# Mutations in a minibinder against a Desulfurococcaceae protein

The target was the dinitrogenase iron-molybdenum cofactor biosynthesis domain-containing protein from Desulfurococcaceae, or possibly one domain of it.

Target sequence: MRVALPVAESRGVLYLIPHFGRAGKFAVVEVSDGWRVVEVFDNPGLRLEGRGRAEAIAEALSAREVSTVIVYEVGPGAFSHLKARGFRILGFKEKPKAPVKLETVLEEFEKGGLVELEQPNEEEHG

Starting binder sequence: QNFLPEEYEILALWWLNQRRISPDEDLWRAAAEEAAREMKRRGEDDPEAFFARFERAYERRRRQ

Co-folded model of the target and the binder:
């Protein structure tokens, strides 16, 4: 199956980035008896707002045969749009306090440590 | 231990992303390097210390 994550890249290393809709890139990962990154693509919604952003992202993920996303957090608009399209949305039971490498997130996914989000979990920033 | 360049760069980008601030390549990178240098000088190694120092350096540079 294919999963996607919002990511940032620094010096060739991919990290999960917090804001789903404003991530610069998405990573697509093929998961079977292991995992591999099959594509990293630019966020097509980055210059859009609101529902247009979420629509463009969901369309791009669906075109890549993705129906599961792994997020640090997701806001109400993106959550609603993804769920209406039948996406599974996975997140952390407790949000990490520091950036997490892509491979660490995928290791947590493989061992069943992520949770399906039943509601948006975006927090306000002080 | 000291932050590697990719570590403090990602911390800075994470901070900006959470606040919906589009990164200006020269501005955020300089602020991140300043924060990392000060953390090394003080023996600090936690992300919260980095965020506090990055915020100060970033806001000061943005106003210049």
């Amino acid at each position: 199956m294919r999963v996607a994550l919002p990511v940032a890249e620094s010096r060739g290393v991919l990290y999960l980035i917090p804001h789903f809709g404003r991530a610069g890139k998405f990573a697509v990962v093929e998961v079977s008896d292991g995992w591999r990154v099959v594509e990293v693509f630019d966020n097509p919604g980055l210059r859009l707002e609101g529902r247009g952003r979420a629509e463009a992202i969901a369309e791009a993920l669906s075109a890549r045969e993705v129906s599961t996303v792994i997020v640090y957090e997701v806001g109400p608009g993106a959550f609603s749009h993804l769920k209406a399209r039948g996406f599974r949305i996975l997140g952390f039971k407790e949000k990490p306090k520091a950036p997490v490498k892509l491979e660490t997130v995928l290791e947590e996914f493989e061992k069943g440590g992520l949770v399906e989000l039943e509601q948006p979990n975006e927090e306000e920033h002080g | 231990q000291n932050f590697l360049p990719e570590e403090y760069e990602i911390l800075a980008l994470w901070w900006l992303n959470q606040r919906r601030i589009s990164p200006d390549e020269d501005l955020w990178r300089a602020a991140a390097e300043e924060a990392a240098r000060e953390m090394k000088r003080r023996g600090e190694d936690d992300p919260e210390a980095f965020f506090a120092r990055f915020e100060r350096a970033y806001e000061r540079r943005r106003r210049q």

All structures and binding changes described here were predicted by computation, and none was measured.

## Design 1: P5H/E9S

P5H/E9S ranked about level with the starting binder, which remained the reference. In the binder, loop residue P5 had rested against target R11, while E9 in helix 1 had formed a salt bridge with R11 and a hydrogen bond to target S10. Neither replacement held a steady contact. Binder E7 gained a hydrogen bond to target Y15, which may have offset the losses.

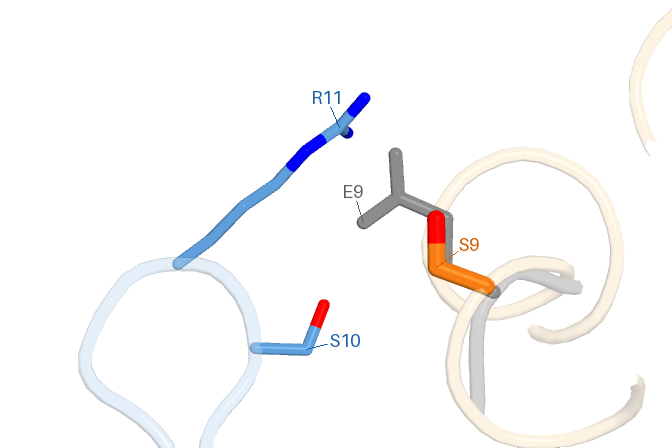
Binder mutation E9S near target S10 and R11, with the old side chain in gray, the new one in orange and target residues in blue. Each close-up shows one of several predicted models, with close polar atoms joined by dashes; the discussion ignores those that don't recur across predictions.

## Design 2: I10E

The calculation disfavored I10E, and it was not kept. Binder I10, in helix 1, had packed against target A8, S10, Y15 and P99. With glutamate there, the binder could not be placed reliably, plausibly because burying a charge against this largely nonpolar patch is costly.

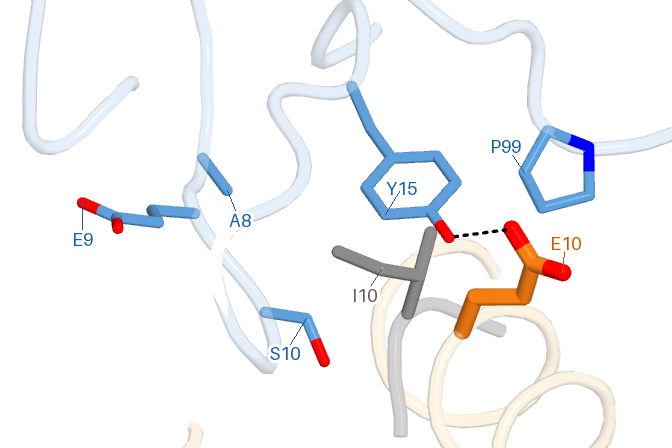
Binder mutation I10E with target A8, E9, S10, Y15 and P99.

## Design 3: E9H

E9H was predicted to be harmless but brought no gain, so the reference stood. Histidine lost the glutamate's hydrogen bond to target S10 and its salt bridge with target R11. As in design 1, these interactions appeared dispensable in the starting binder.

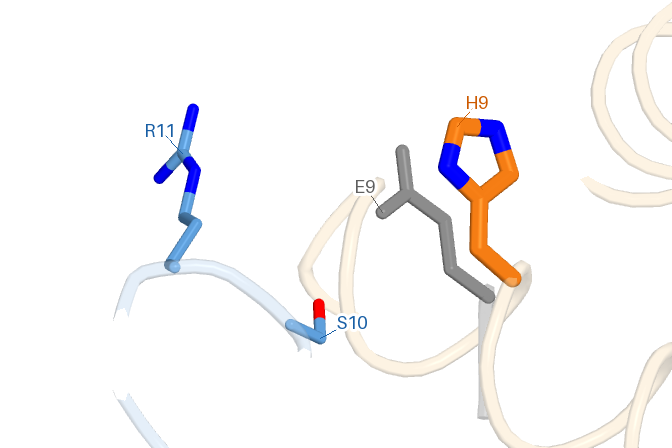
Binder mutation E9H beside target S10 and R11.

## Design 4: W14A/N17R

W14A/N17R ranked lower than the reference and was dropped. In binder helix 1, W14 had lain across target P18, Y72, K97, A98 and P99, and N17 had hydrogen-bonded to the backbone of target H19 and R22. The mutant had no dependable binding mode. Removing the broad indole ring was a likely cause, but its effect could not be separated from that of the long, charged arginine.

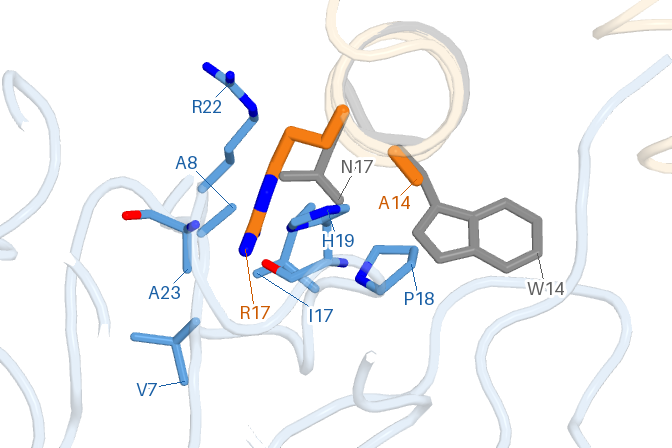
Binder mutations W14A/N17R laid onto the earlier design's pose, with target residues including I17, P18, H19 and R22.

## Design 5: N17Y

N17Y left the ranking essentially unchanged and was not adopted. The tyrosine packed against target I17, P18 and R22 but lacked the asparagine's hydrogen bonds to the target backbone. Ring packing, together with a new hydrogen bond from binder Q18 to target Y72, may have compensated.

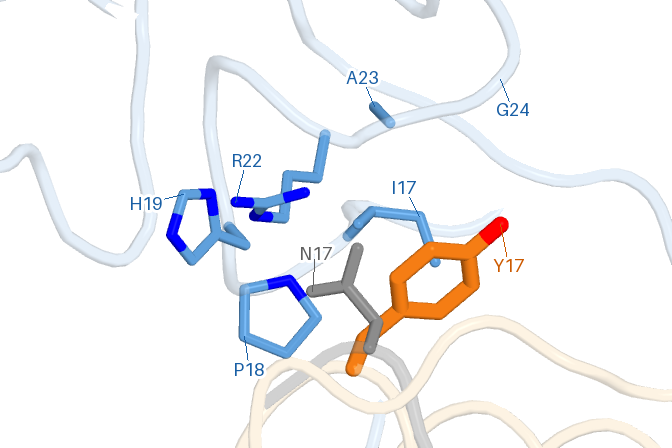
Binder mutation N17Y against target I17, P18, H19 and R22.

## Design 6: L11M

L11M was strongly favored by the calculation and became the reference. This helix 1 position packed on target P99 both before and after, and some packing was lost at binder P5, E6 and I10. Flexible, unbranched methionine may fit the proline ring better than leucine, but the contacts did not explain so large a gain.

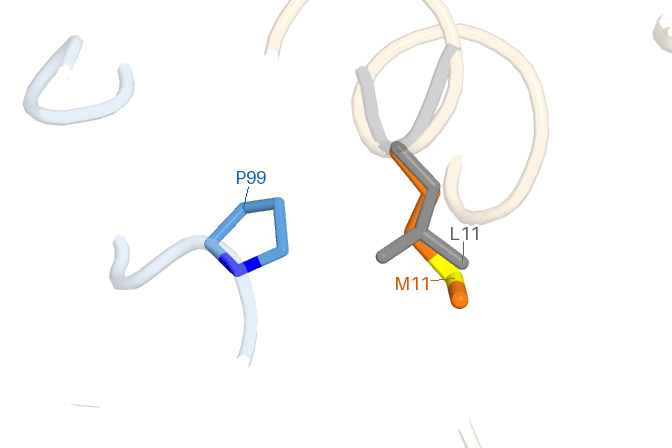
Binder mutation L11M next to target P99.

## Design 7: E6D/N17H

E6D/N17H ranked far lower and was discarded. Binder loop residue D6 stayed against target R11 and added a hydrogen bond from its backbone to target S10. Binder H17 packed much as tyrosine had, again without hydrogen bonds to the backbone of target H19 and R22. Because N17Y had tolerated that loss, it seemed insufficient to explain the drop, and neither mutation could be singled out.

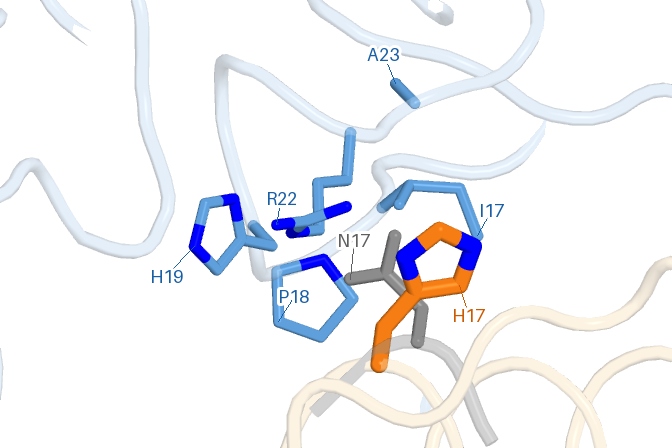
Binder mutation N17H with target I17, P18, H19, R22 and A23.

## Design 8: Q18K/E48Q

Q18K/E48Q was predicted to be helpful, and both mutations joined L11M in the reference. In binder helix 1, K18 kept the packing on target P18, gave up target H125 and formed a salt bridge with target E73. In helix 3, E48 had only grazed target K97, whereas Q48 hydrogen-bonded to its backbone. An amide can donate a hydrogen bond where a carboxylate cannot, although this design alone did not show which mutation mattered.

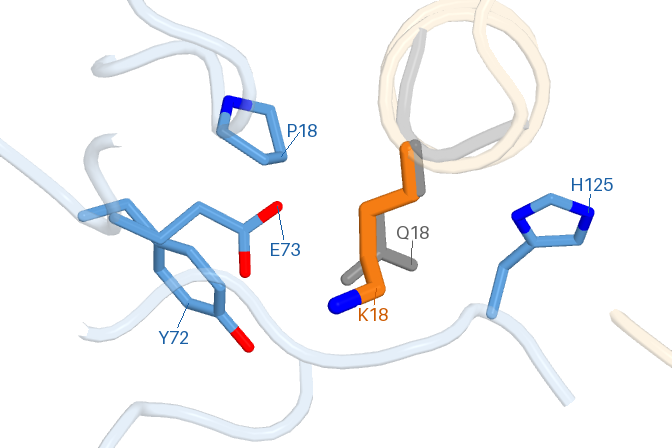
Binder mutation Q18K among target P18, Y72, E73 and H125.

## Design 9: E6R/E9M

E6R/E9M was expected to hurt binding and was not kept. Binder E6 had made a backbone hydrogen bond to target R11, and binder E9 a salt bridge. Both disappeared, and the new arginine brought a positive charge close to R11, suggesting that repulsion had replaced attraction.

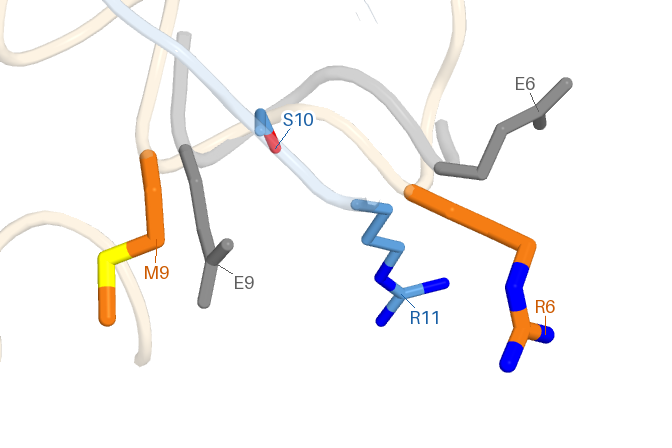
Binder mutations E6R/E9M near target S10 and R11.

## Design 10: N2R

N2R ranked higher and was carried into the reference. Neither residue at this loop position touched the target consistently, so the effect was probably indirect. Binder Q1 now packed on target A98 and hydrogen-bonded to the backbone of target P99, while binder E7 packed on target Y15. A rearranged N-terminal loop may have outweighed the lost contact between binder R19 and target H125.

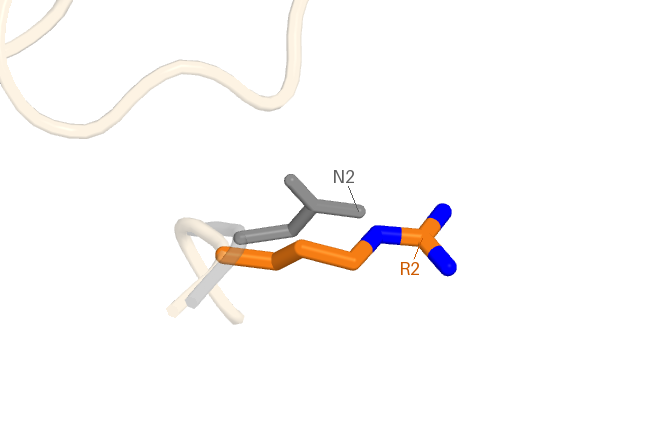
Binder mutation N2R, with no target residue near enough to be drawn.

## Design 11: I10E/K18A

The calculation strongly disfavored I10E/K18A, and the reference was retained. Binder I10 had contacted target Y15 and P99, and binder K18 had contacted target P18, but the mutant complex could not be modelled with confidence. I10E alone had behaved similarly, again implicating a buried charge. The contribution of K18A remained unresolved.

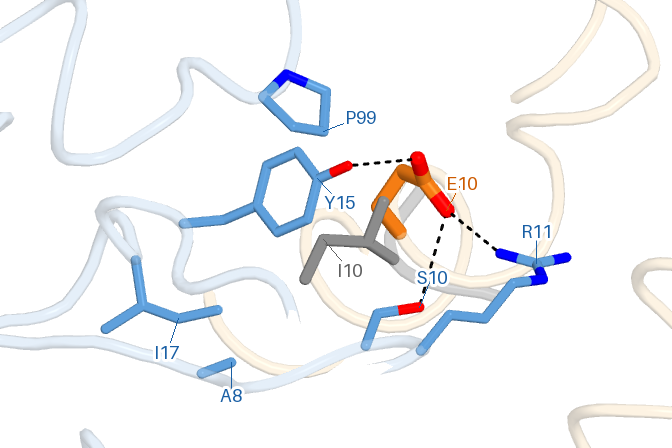
Binder mutation I10E with target A8, S10, R11, Y15, I17 and P99.

## Design 12: E7W/I10M

E7W/I10M was predicted to be very harmful and was rejected. Binder loop residue E7 had packed on and hydrogen-bonded to target Y15, whereas tryptophan found no lasting partner. Binder M10 kept the isoleucine's contacts and also reached target A8, E9 and S10, while binder Q1 released target A98 and P99. Wider contact at position 10 thus did not ensure a better design, though either mutation could have been responsible.

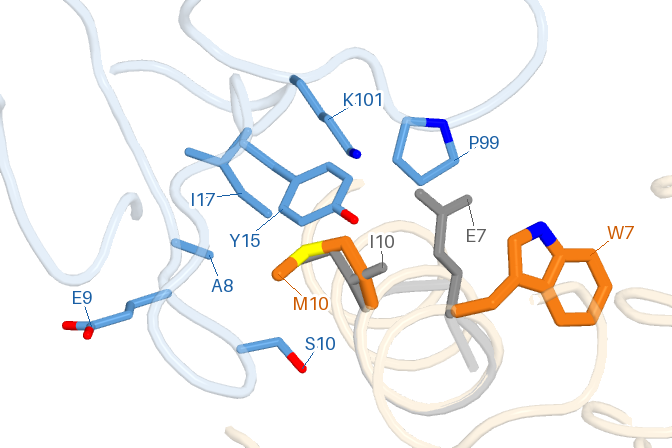
Binder mutations E7W/I10M with target residues including A8, S10, Y15, P99 and K101.

## Design 13: E6R/E7Q

E6R/E7Q ranked lower and was set aside. Binder R6 packed along target S10, V13 and Y15 but again sat near the like charge of target R11. Binder Q7 lost the glutamate's hold on Y15, and the binder Q1 contacts vanished. Repulsion and a loosened N-terminal loop were both plausible causes.

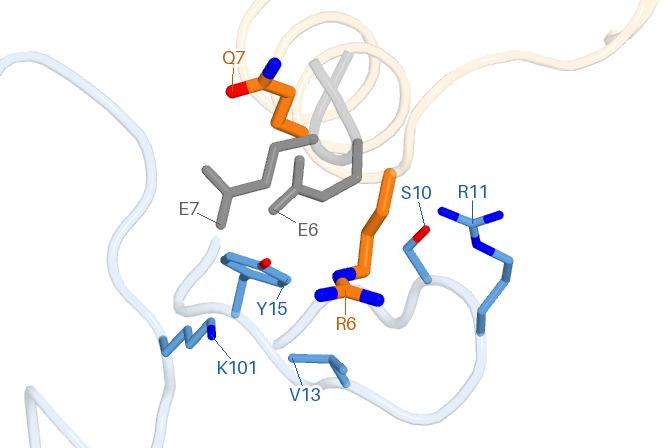
Binder mutations E6R/E7Q with target S10, R11, V13, Y15 and K101.

## Design 14: E9Q

E9Q was disfavored, leaving the reference unchanged. Glutamine preserved the size of the side chain but removed its charge, and the salt bridge to target R11 was lost. The starting binder had tolerated serine or histidine here, so the bridge may have mattered more in this reference, where binder P5 and E6 no longer packed on R11.

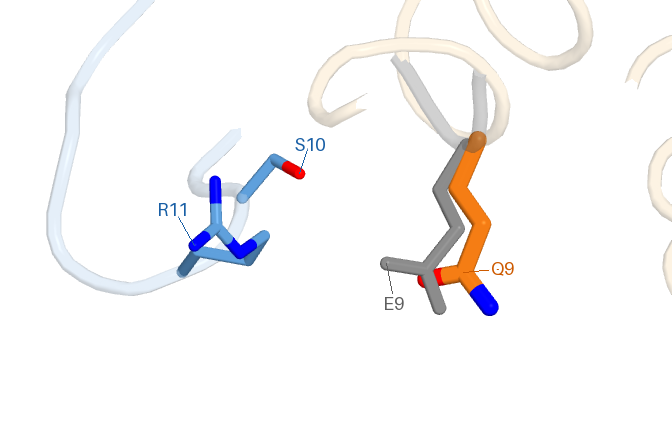
Binder mutation E9Q beside target S10 and R11.

## Design 15: E6L/R20E

E6L/R20E was expected to hurt binding substantially and was not adopted. In the loop after binder helix 1, E20 retained the arginine's hydrogen bond to target H19 and gained a salt bridge with target R22. However, it faced a like charge at target E122, the former salt-bridge partner of R20. Binder L6 packed on target S10, R11 and V13, while binder Q1 and E7 lost their hydrogen bonds. Either the charge reversal or the altered N-terminal loop could have caused the drop.

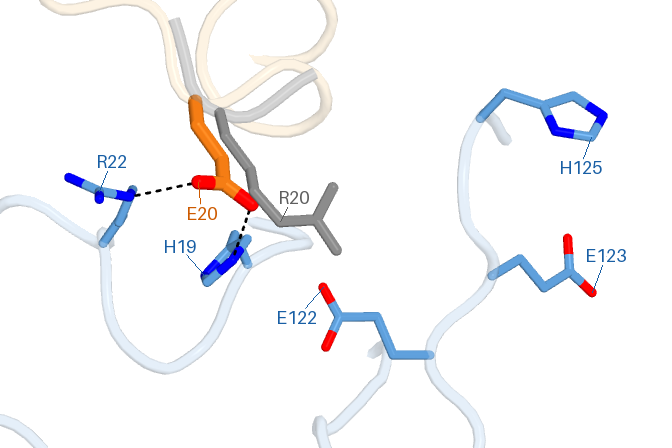
Binder mutation R20E among target H19, R22, E122, E123 and H125.

## Design 16: E9N/K18L

E9N/K18L ranked below the reference and was dropped. Binder L18 extended the lysine's packing on target P18 to target Y72 and H125, but binder N9 lost the salt bridge to target R11, and binder Q1 disengaged. The result resembled E9Q, and the extra packing apparently did not make up for the losses.

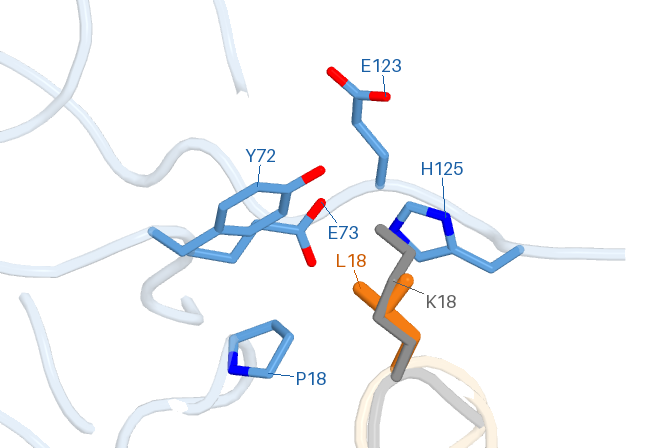
Binder mutation K18L with target P18, Y72, E73, E123 and H125.

## Design 17: Q48E

The reversion Q48E ranked far lower, so glutamine was kept. Glutamate lost the hydrogen bond to the backbone of target K97, and binder W14 also ceased to pack on K97. A new hydrogen bond from binder Y8 to target R11 evidently did not compensate. This single mutation suggested that E48Q had contributed to the gain in design 8.

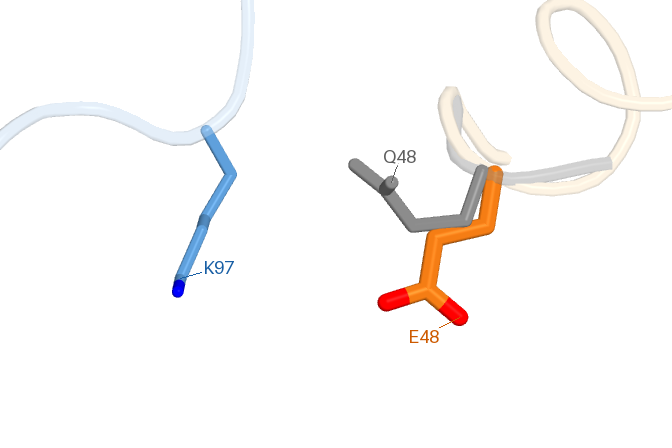
Binder mutation Q48E next to target K97.

## Design 18: M11L/Q48E

The double reversion M11L/Q48E was predicted to be harmful and was not kept. Binder L11 packed on target P99 as methionine had, while binder E48 again lost the bond to target K97. The penalty was smaller than for Q48E alone, despite the earlier benefit of L11M, so the effects did not appear additive. Binder F3 replaced Q1 against target A98 and P99, which may have softened the loss.

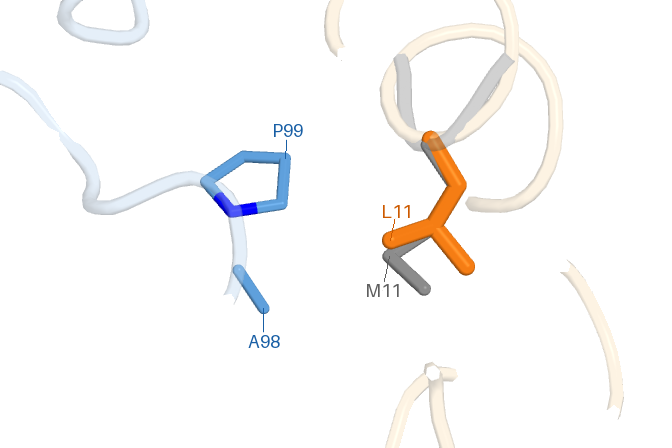
Binder mutation M11L with target A98 and P99.

## Final design: N2R/L11M/Q18K/E48Q

Design 10 was the best overall. It ranked far higher than the starting binder, and its interface was predicted with confidence.

Final binder sequence: QRFLPEEYEIMALWWLNKRRISPDEDLWRAAAEEAAREMKRRGEDDPQAFFARFERAYERRRRQ

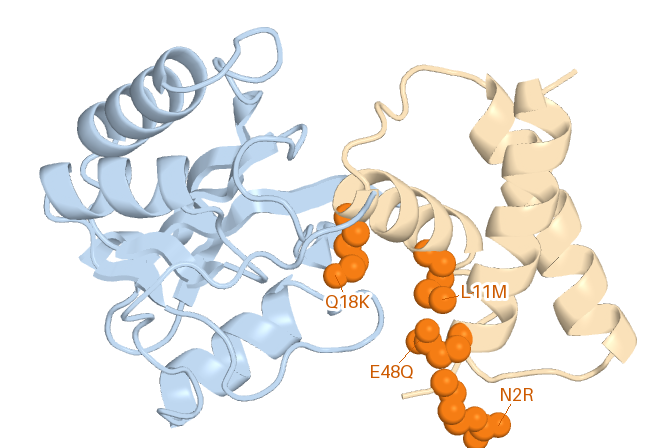
The whole final complex, with the target in pale blue, the binder in pale orange and side chains that differ from the start as orange spheres.

## What the predictions favored

The predictions favored a nonpolar face on binder helix 1, with I10 against target Y15 and P99, M11 against target P99, and W14 spanning target P18, Y72 and K97 to P99. Methionine at position 11 gave a large gain on its own, whereas the case for tryptophan rested on its contacts and a double mutant.

Around this core, the calculation preferred glutamine at binder position 48 for the target K97 backbone and, in the later reference, glutamate at position 9 for target R11. Arginine at position 2 helped, apparently indirectly. Binder E7 paired with target Y15, binder K18 with target P18, and binder R20 with target H19 and E122, although none was mutated alone. Position 17 accepted either hydrogen-bonding asparagine or packing tyrosine in the starting binder.

The clearest feature to avoid was glutamate at binder position 10 or 48. Arginine at position 6 near target R11, glutamate at position 20 near target E122, and histidine or arginine at position 17 also appeared only in disfavored designs, but always alongside a second mutation.